Mutating a nanobody against a bacterial polymerase nucleotidyl transferase domain-containing protein

The target is a bacterial polymerase nucleotidyl transferase domain-containing protein.

Target sequence: MATDSKGKSPHGYKDLPGDTQEIISALRQNLPRLKCDYHVGNIQVFGSFLRGGRESANDLDLLVEFVKTPSLLAFIALENHLSDLLGIKVDLVMKDALKPAIGERILKEAVSL

Starting nanobody, numbered sequentially along the chain: EVQLQASGGGLVQPGGSLRLSCAASGIDLSHYVKSWYRQAPGKQREVVATIAVLGRTKYQDSVEGRFTISRDMAKNTVYLQMNSLKPEDTAVYFCNARVGKFGGDNYWGQGTQVTVSS

Modelled complex:
């Protein structure tokens, strides 16, 4: 038996649609800047784009945790920045804002960067 | 070292076509917003076309319908197909790769001259 391999790692993204893999790669390259400029802790991808890419969704659903809670203007600026970079409407959701039942469902499917 | 190499410019008659190419080395263009800019003598550099990570395009109004930005990420190259060229399209054309306005990566190619005249 070789070394253990877990899904959700960078190496586990190969099972996802090609455009979903493109999104994850671009987000990972940008993550240090997002952490620095917007106090992002973590980002996860979820929703129908995760499962089927552009063919399945008009929007990209991203779950975000912040080290420091942003102002509303900073949150909107981050959402717009990601939409412009990626070329798809980004729906940015704060993890701390999820209701428990919805949060459990989202977290079961979400893929971390 | 990161390099963006723009090529394909030249002299063409009105109504003609040219295809510009921008090949990158040292970075993976698939992670960037790719753009073509142009600068005519005495004018400010202006964006002509952009293509985002997932391929959504935007065009300056004066070129929409005539110019097409495209990409071949296997060749790490972005293109600008310019049709129905007009004298007002005469400029030096530059390619650009950028991740955002936060002071992140922002790379420029050297320009390629496009001249549209009789």

All structures and effects on binding described here are computed rather than measured.

The first mutant changes glycine 100 to leucine in the nanobody's CDR3 loop. Predicted affinity is essentially unchanged, so the starting design remains the parent. Gly100 only grazes the target's His81, whereas leucine rests against Leu34, Tyr38 and His81, and the nanobody's Lys101 also reaches that histidine. The contacts do not explain why this added packing brings no benefit.

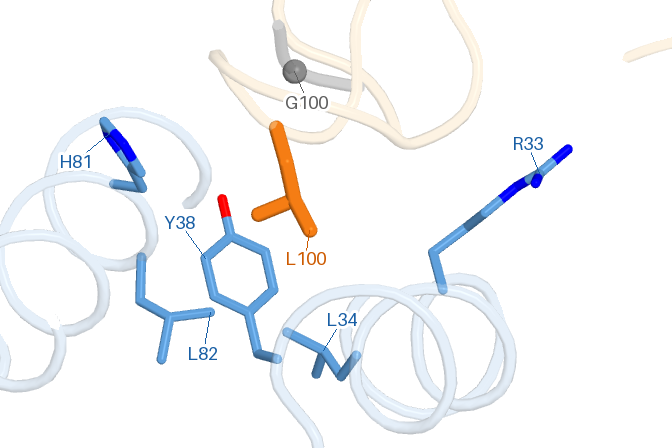
Glycine 100 to leucine, with the old residue gray, the new one orange, and target residues including Leu34, Tyr38 and His81 blue. Only one of the repeated predictions is pictured each time, with dashes for its possible hydrogen bonds; the discussion ignores those that don't recur across predictions.

The next mutant combines valine 33 to isoleucine in CDR1 with arginine 56 to lysine in CDR2. Predicted affinity rises, and this becomes the parent. Isoleucine keeps valine's contact with target Leu85 and, being one carbon larger, also reaches Asp84. Lys56 still lies against target Gly87 but lacks arginine's hydrogen bond to its backbone. Fuller packing at position 33 is a plausible cause, although either mutation could be responsible.

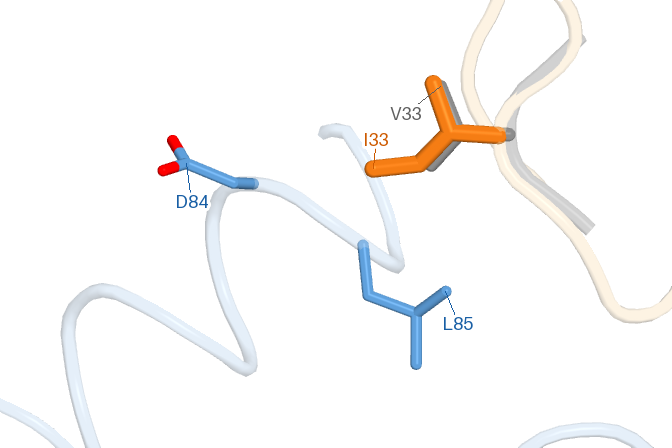
Valine 33 to isoleucine beside target Asp84 and Leu85.

Changing histidine 31 to asparagine in CDR1 and lysine 58 to asparagine in CDR2 leaves predicted affinity about level, and neither is kept. His31 sits against target Ser25, Ala26 and Gln29. The smaller amide stays in this patch, hydrogen bonding to Ser25 and the Ala26 backbone, perhaps an even trade for the ring's packing. Position 58 loses only a marginal contact with target Asp84.

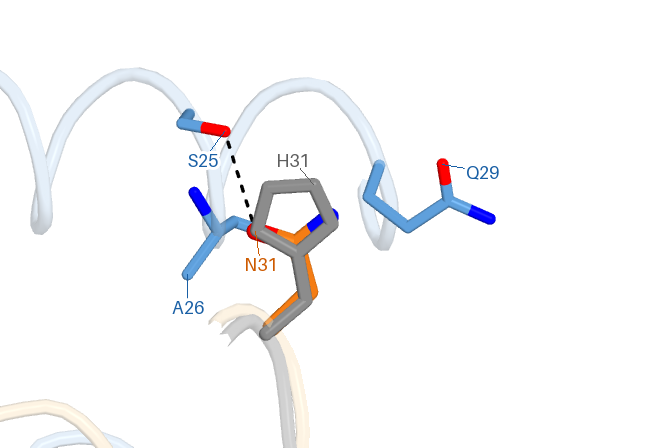
Histidine 31 to asparagine beside target Ser25, Ala26 and Gln29.

With tyrosine 32 to isoleucine in CDR1 and alanine 52 to valine in CDR2, predicted affinity falls sharply, and the parent stands. Both original residues touch the target only lightly, Tyr32 at Gln29 and Leu85, and Ala52 along Asp84 to Gly87. The mutant cannot be placed reliably on the target. Its new side chains branch close to the backbone and may distort the loops.

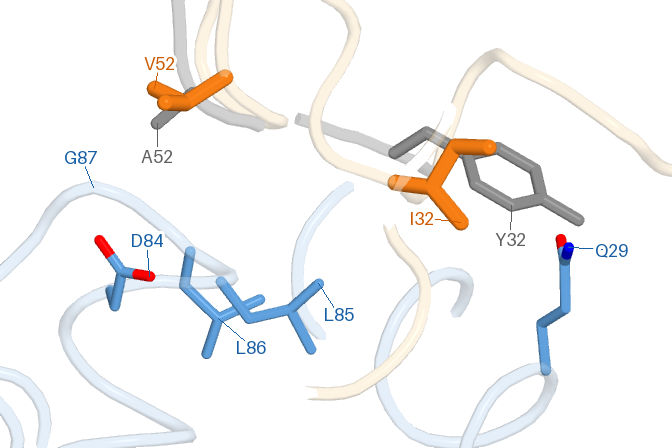
Tyrosine 32 to isoleucine and alanine 52 to valine, with target Gln29 and Asp84 to Gly87.

Mutating isoleucine 33 to glutamate causes a large fall in predicted affinity and is discarded. No dependable complex emerges, but the parent suggests a reason. Ile33 lies against target Leu85 and Asp84, so a carboxylate here would face a hydrophobic side chain and a like charge.

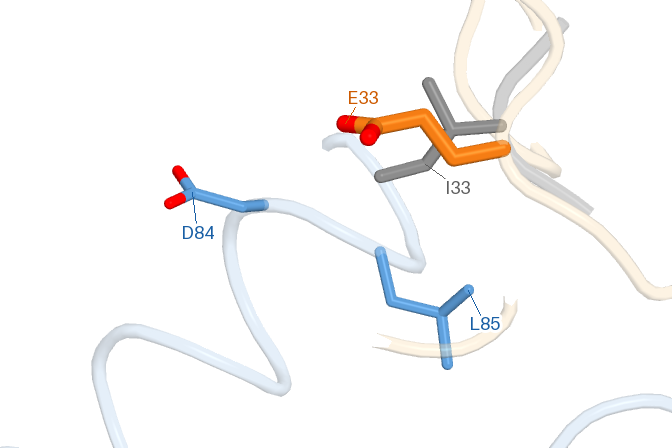
Isoleucine 33 to glutamate, with target Asp84 and Leu85.

In CDR3, valine 99 to glycine is paired with glycine 100 to leucine. Predicted affinity rises, and both mutations enter the parent. Position 99 gives up most of its contact with target Asn30. Leu100 now hydrogen bonds to that asparagine through its backbone and settles among target Leu34, Tyr38, His81 and Leu82, a largely hydrophobic patch on the helices. Elsewhere, the nanobody's Lys58 gains a salt bridge to target Asp84. Since Leu100 made no difference beside Val99, the flexible glycine probably lets it seat properly.

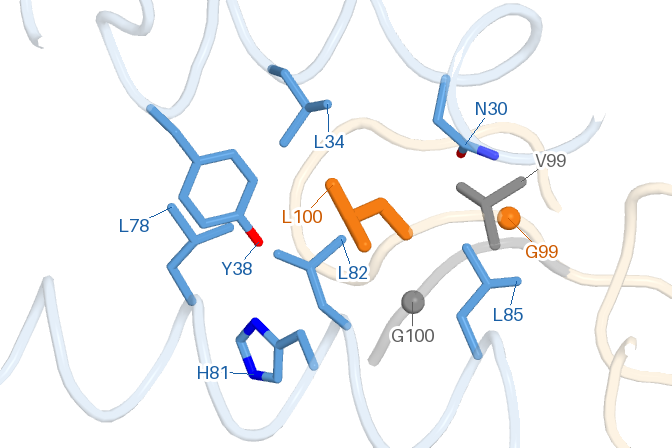
Valine 99 to glycine and glycine 100 to leucine near target Asn30, Leu34, Tyr38, His81 and Leu82, with the old binder overlaid on the new pose.

Histidine 31 to leucine has little effect on predicted affinity and is not retained. Leucine covers the same target residues as histidine, Ser25, Ala26 and Gln29. Together with the asparagine result, this suggests that the site accepts both polar and nonpolar side chains.

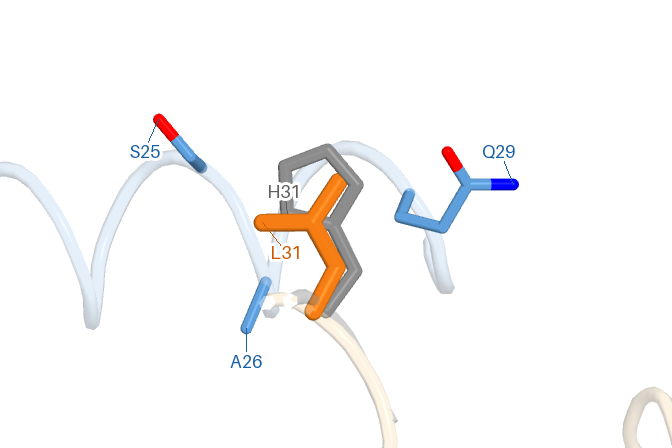
Histidine 31 to leucine beside target Ser25, Ala26 and Gln29.

The next mutant carries leucine 54 to arginine and lysine 58 to tyrosine, both in CDR2. Predicted affinity falls steeply, and the pair is dropped. In the parent, Leu54 nestles among target Ile23, Phe49, Leu86 and Ile88, with Asp19 and the target's own Arg54 alongside. The mutant has no trustworthy pose, but arginine would presumably bring charge into a mostly hydrophobic pocket, next to another arginine. Tyrosine also cannot replace the salt bridge from Lys58 to target Asp84.

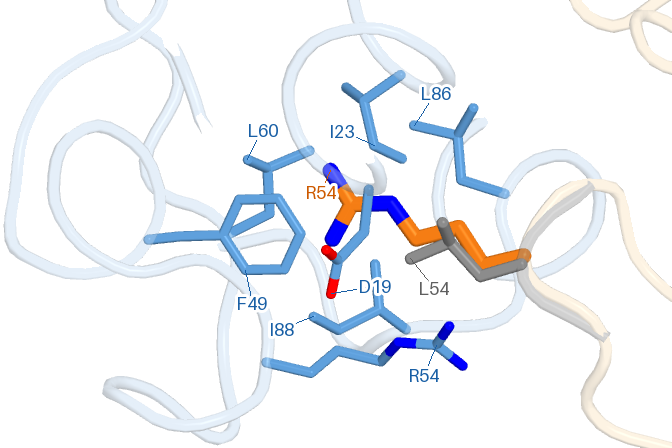
Leucine 54 to arginine overlaid on the parent's pose, with target Ile23, Phe49, Arg54, Leu86 and Ile88.

When glycine 99 to valine accompanies phenylalanine 102 to tyrosine in CDR3, predicted affinity falls far below that of the parent, which is kept. Either ring at position 102 leans on target His81. Val99 regains its contact with target Asn30, but Leu100 loses its hydrogen bond to that residue and its packing against His81 and Leu82. This supports the idea that valine hinders its neighbor, though the tyrosine may contribute.

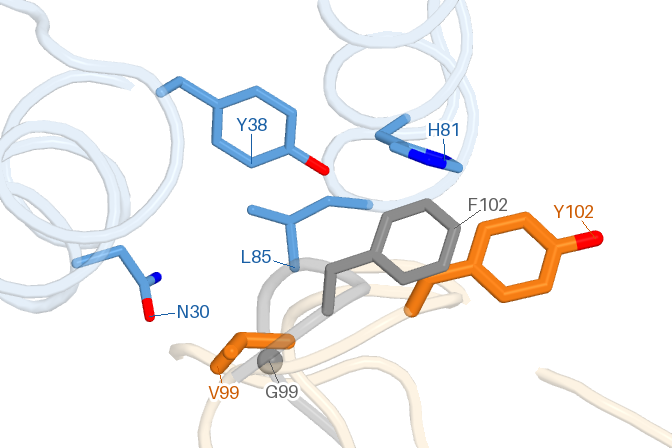
Glycine 99 to valine and phenylalanine 102 to tyrosine, with target Asn30, Tyr38, His81 and Leu85.

Lysine 101 to aspartate reverses a charge in CDR3. Predicted affinity rises, giving a new parent. Lysine simply rested on target His81. Aspartate keeps that contact, forms a salt bridge with target Arg33, and both touches and hydrogen bonds to Tyr38. A short, acidic side chain appears to suit these polar groups bordering the hydrophobic patch.

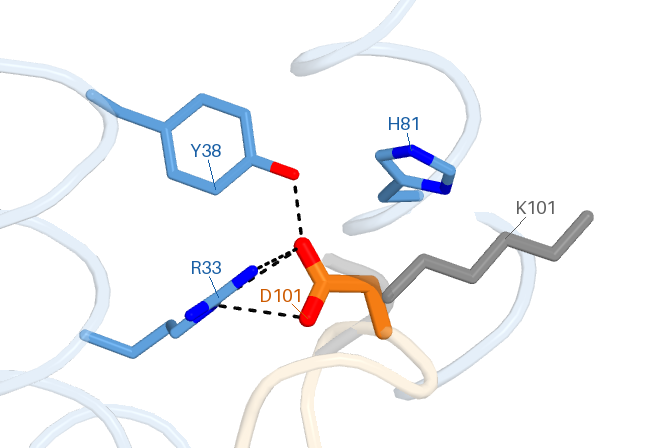
Lysine 101 to aspartate beside target Arg33, Tyr38 and His81.

Further along CDR3, glycine 103 to phenylalanine and glycine 104 to glutamate together make predicted affinity fall sharply. Neither is carried forward. Glu104 gains a salt bridge to target Arg33, but position 103 loses its backbone hydrogen bond to that arginine, and the new ring finds no stable partner. The nanobody's Asp101 also leaves target Tyr38 and His81 and approaches the like charge of Asp37. The glycines may permit a loop shape that larger residues disturb.

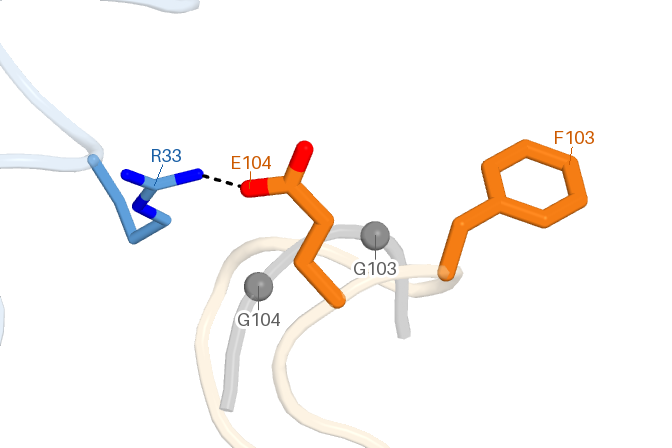
Glycine 103 to phenylalanine and glycine 104 to glutamate, with target Arg33.

On reverting leucine 100 to glycine, predicted affinity falls, so leucine stays. Glycine cannot fill the space among target Leu34, Tyr38, Leu78, His81 and Leu82, and the hydrogen bond to Asn30 disappears. The nanobody's Asp101 and Gly103 also lose their bonds to target Arg33. This single mutation shows that Leu100 contributes in the present loop, probably by anchoring its neighbors as well as by packing.

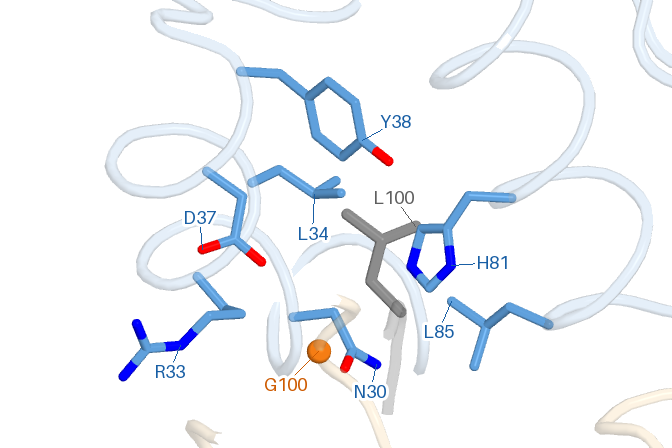
Leucine 100 to glycine, with target Asn30, Arg33, Leu34, Tyr38 and His81.

Lysine 58 to serine is next combined with glycine 104 to asparagine. Predicted affinity falls, and the parent is unchanged. Serine, short and neutral, loses the salt bridge to target Asp84. Asn104 lies against target Arg33, but Gly103 no longer bonds to it, and Asp101 again shifts toward target Asp37. Either the missing charge pair or the disturbed loop could account for the loss.

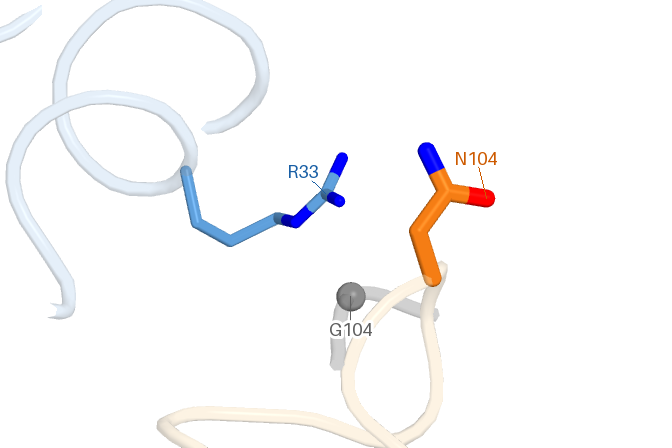
Glycine 104 to asparagine beside target Arg33.

A mutant with lysine 56 to asparagine and glycine 99 to methionine shows a large fall in predicted affinity and is set aside. Asn56 preserves the contact with target Gly87. Met99 adds packing against target Gln29 and Asn30, but Leu100 loses touch with target Tyr38, and Asp101 loses its bonds to target Arg33 and Tyr38. Bulk at position 99 again seems to displace its neighbors, although its effect is not isolated.

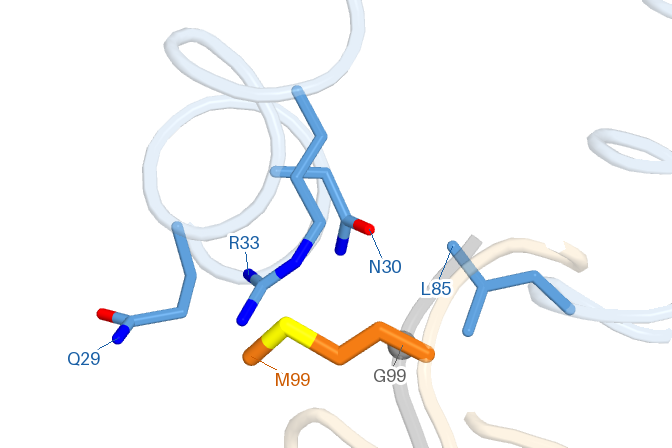
Glycine 99 to methionine, with target Gln29, Asn30, Arg33 and Leu85.

Isoleucine 33 to glutamine and aspartate 101 to phenylalanine are tried together. Predicted affinity falls steeply, and both are rejected. Gln33 still meets target Leu85, though with a more polar side chain. Phe101 gives up the salt bridge and hydrogen bond and enters the patch around target Leu34, Tyr38 and Leu82, while Leu100 trades target Tyr38 for Leu85. The two hydrophobic neighbors may be competing for one site.

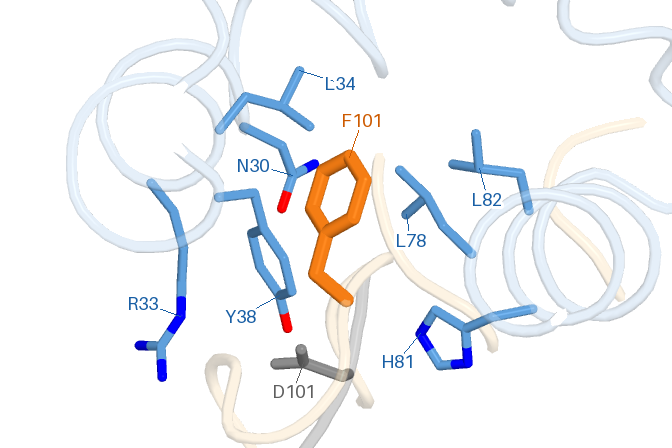
Aspartate 101 to phenylalanine, with target Arg33, Leu34, Tyr38, His81 and Leu82.

After the single mutation tyrosine 32 to glutamine, predicted affinity falls sharply, so tyrosine is retained. In this parent, Tyr32 both lies against target Gln29 and hydrogen bonds to it. Glutamine does neither and merely brushes target Leu85, while the nanobody's Asp101 loses its hold on target Tyr38. The aromatic ring may therefore help to support CDR3 as well.

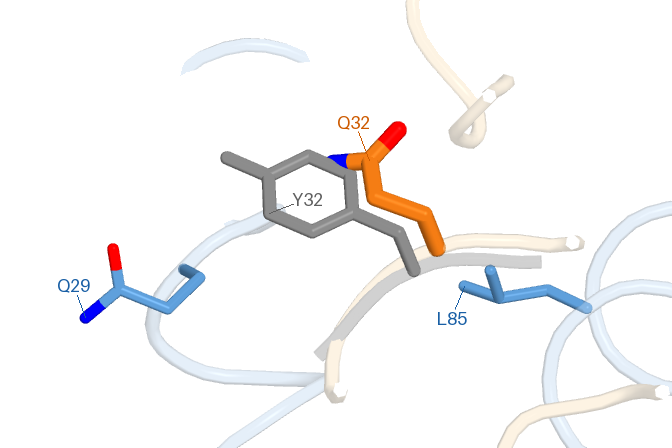
Tyrosine 32 to glutamine, with target Gln29 and Leu85.

Pairing leucine 54 to isoleucine in CDR2 with aspartate 105 to methionine in CDR3 brings a large fall in predicted affinity, and the parent stands. Ile54 keeps the backbone hydrogen bonds to target Arg54 and Leu86 but no longer packs against Phe49 or Leu86. Met105 reaches target Gln29 and Asn30, while Asp101 and Gly103 lose their bonds to target Arg33. A poorer fit in the pocket, a shifted CDR3, or both may be responsible.

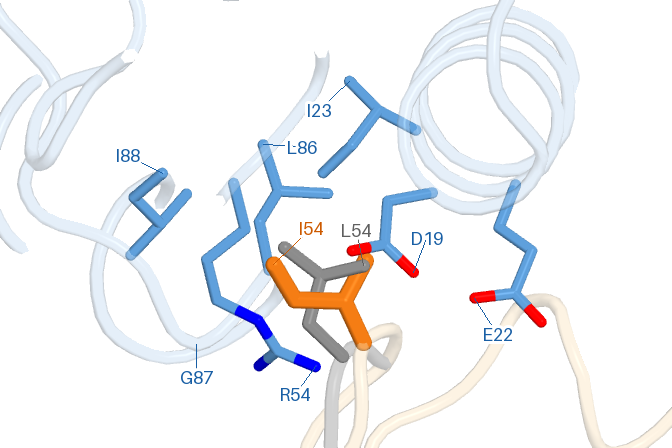
Leucine 54 to isoleucine, with target Asp19, Ile23, Arg54, Leu86 and Ile88.

The best design overall carries valine 33 to isoleucine, arginine 56 to lysine, valine 99 to glycine, glycine 100 to leucine and lysine 101 to aspartate. Its predicted affinity is far above that of the starting nanobody, and its interface is modelled with confidence.

Final sequence: EVQLQASGGGLVQPGGSLRLSCAASGIDLSHYIKSWYRQAPGKQREVVATIAVLGKTKYQDSVEGRFTISRDMAKNTVYLQMNSLKPEDTAVYFCNARGLDFGGDNYWGQGTQVTVSS

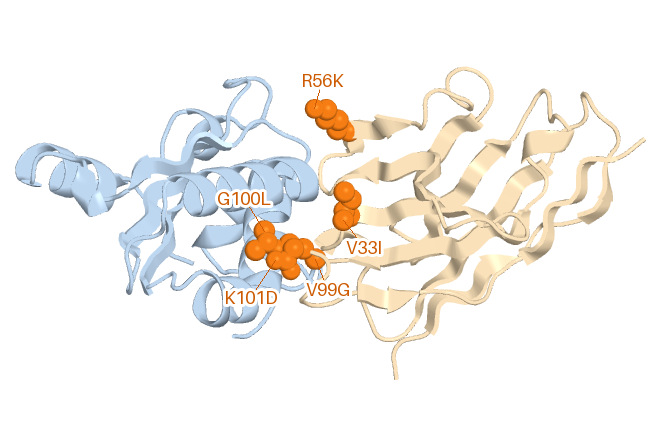
The whole final complex, with the target pale blue, the nanobody pale orange and the side chains that differ from the start as orange spheres.

Against this target, the predictions favor a binder with two leucine anchors. Leu54 fills the pocket around target Ile23, Phe49 and Ile88, and both it and Val53 make backbone hydrogen bonds to the target. Leu100 occupies the patch around target Leu34, Tyr38 and Leu82, apparently helped by glycine at 99. Around these anchors, the favored design has a short acid at 101 for target Arg33 and Tyr38, tyrosine at 32 for Gln29, a hydrophobic residue at 33 for Leu85, and probably a positive charge at 58 for Asp84. Position 31 is tolerant.

The predictions argue against an acid at 33 and, with less certainty because the mutations came in pairs, against charge or altered branching at 54 and added bulk at 52, 99, 103 or 104. New contacts in CDR3 are disfavored when they come at the expense of those made by Leu100 and Asp101.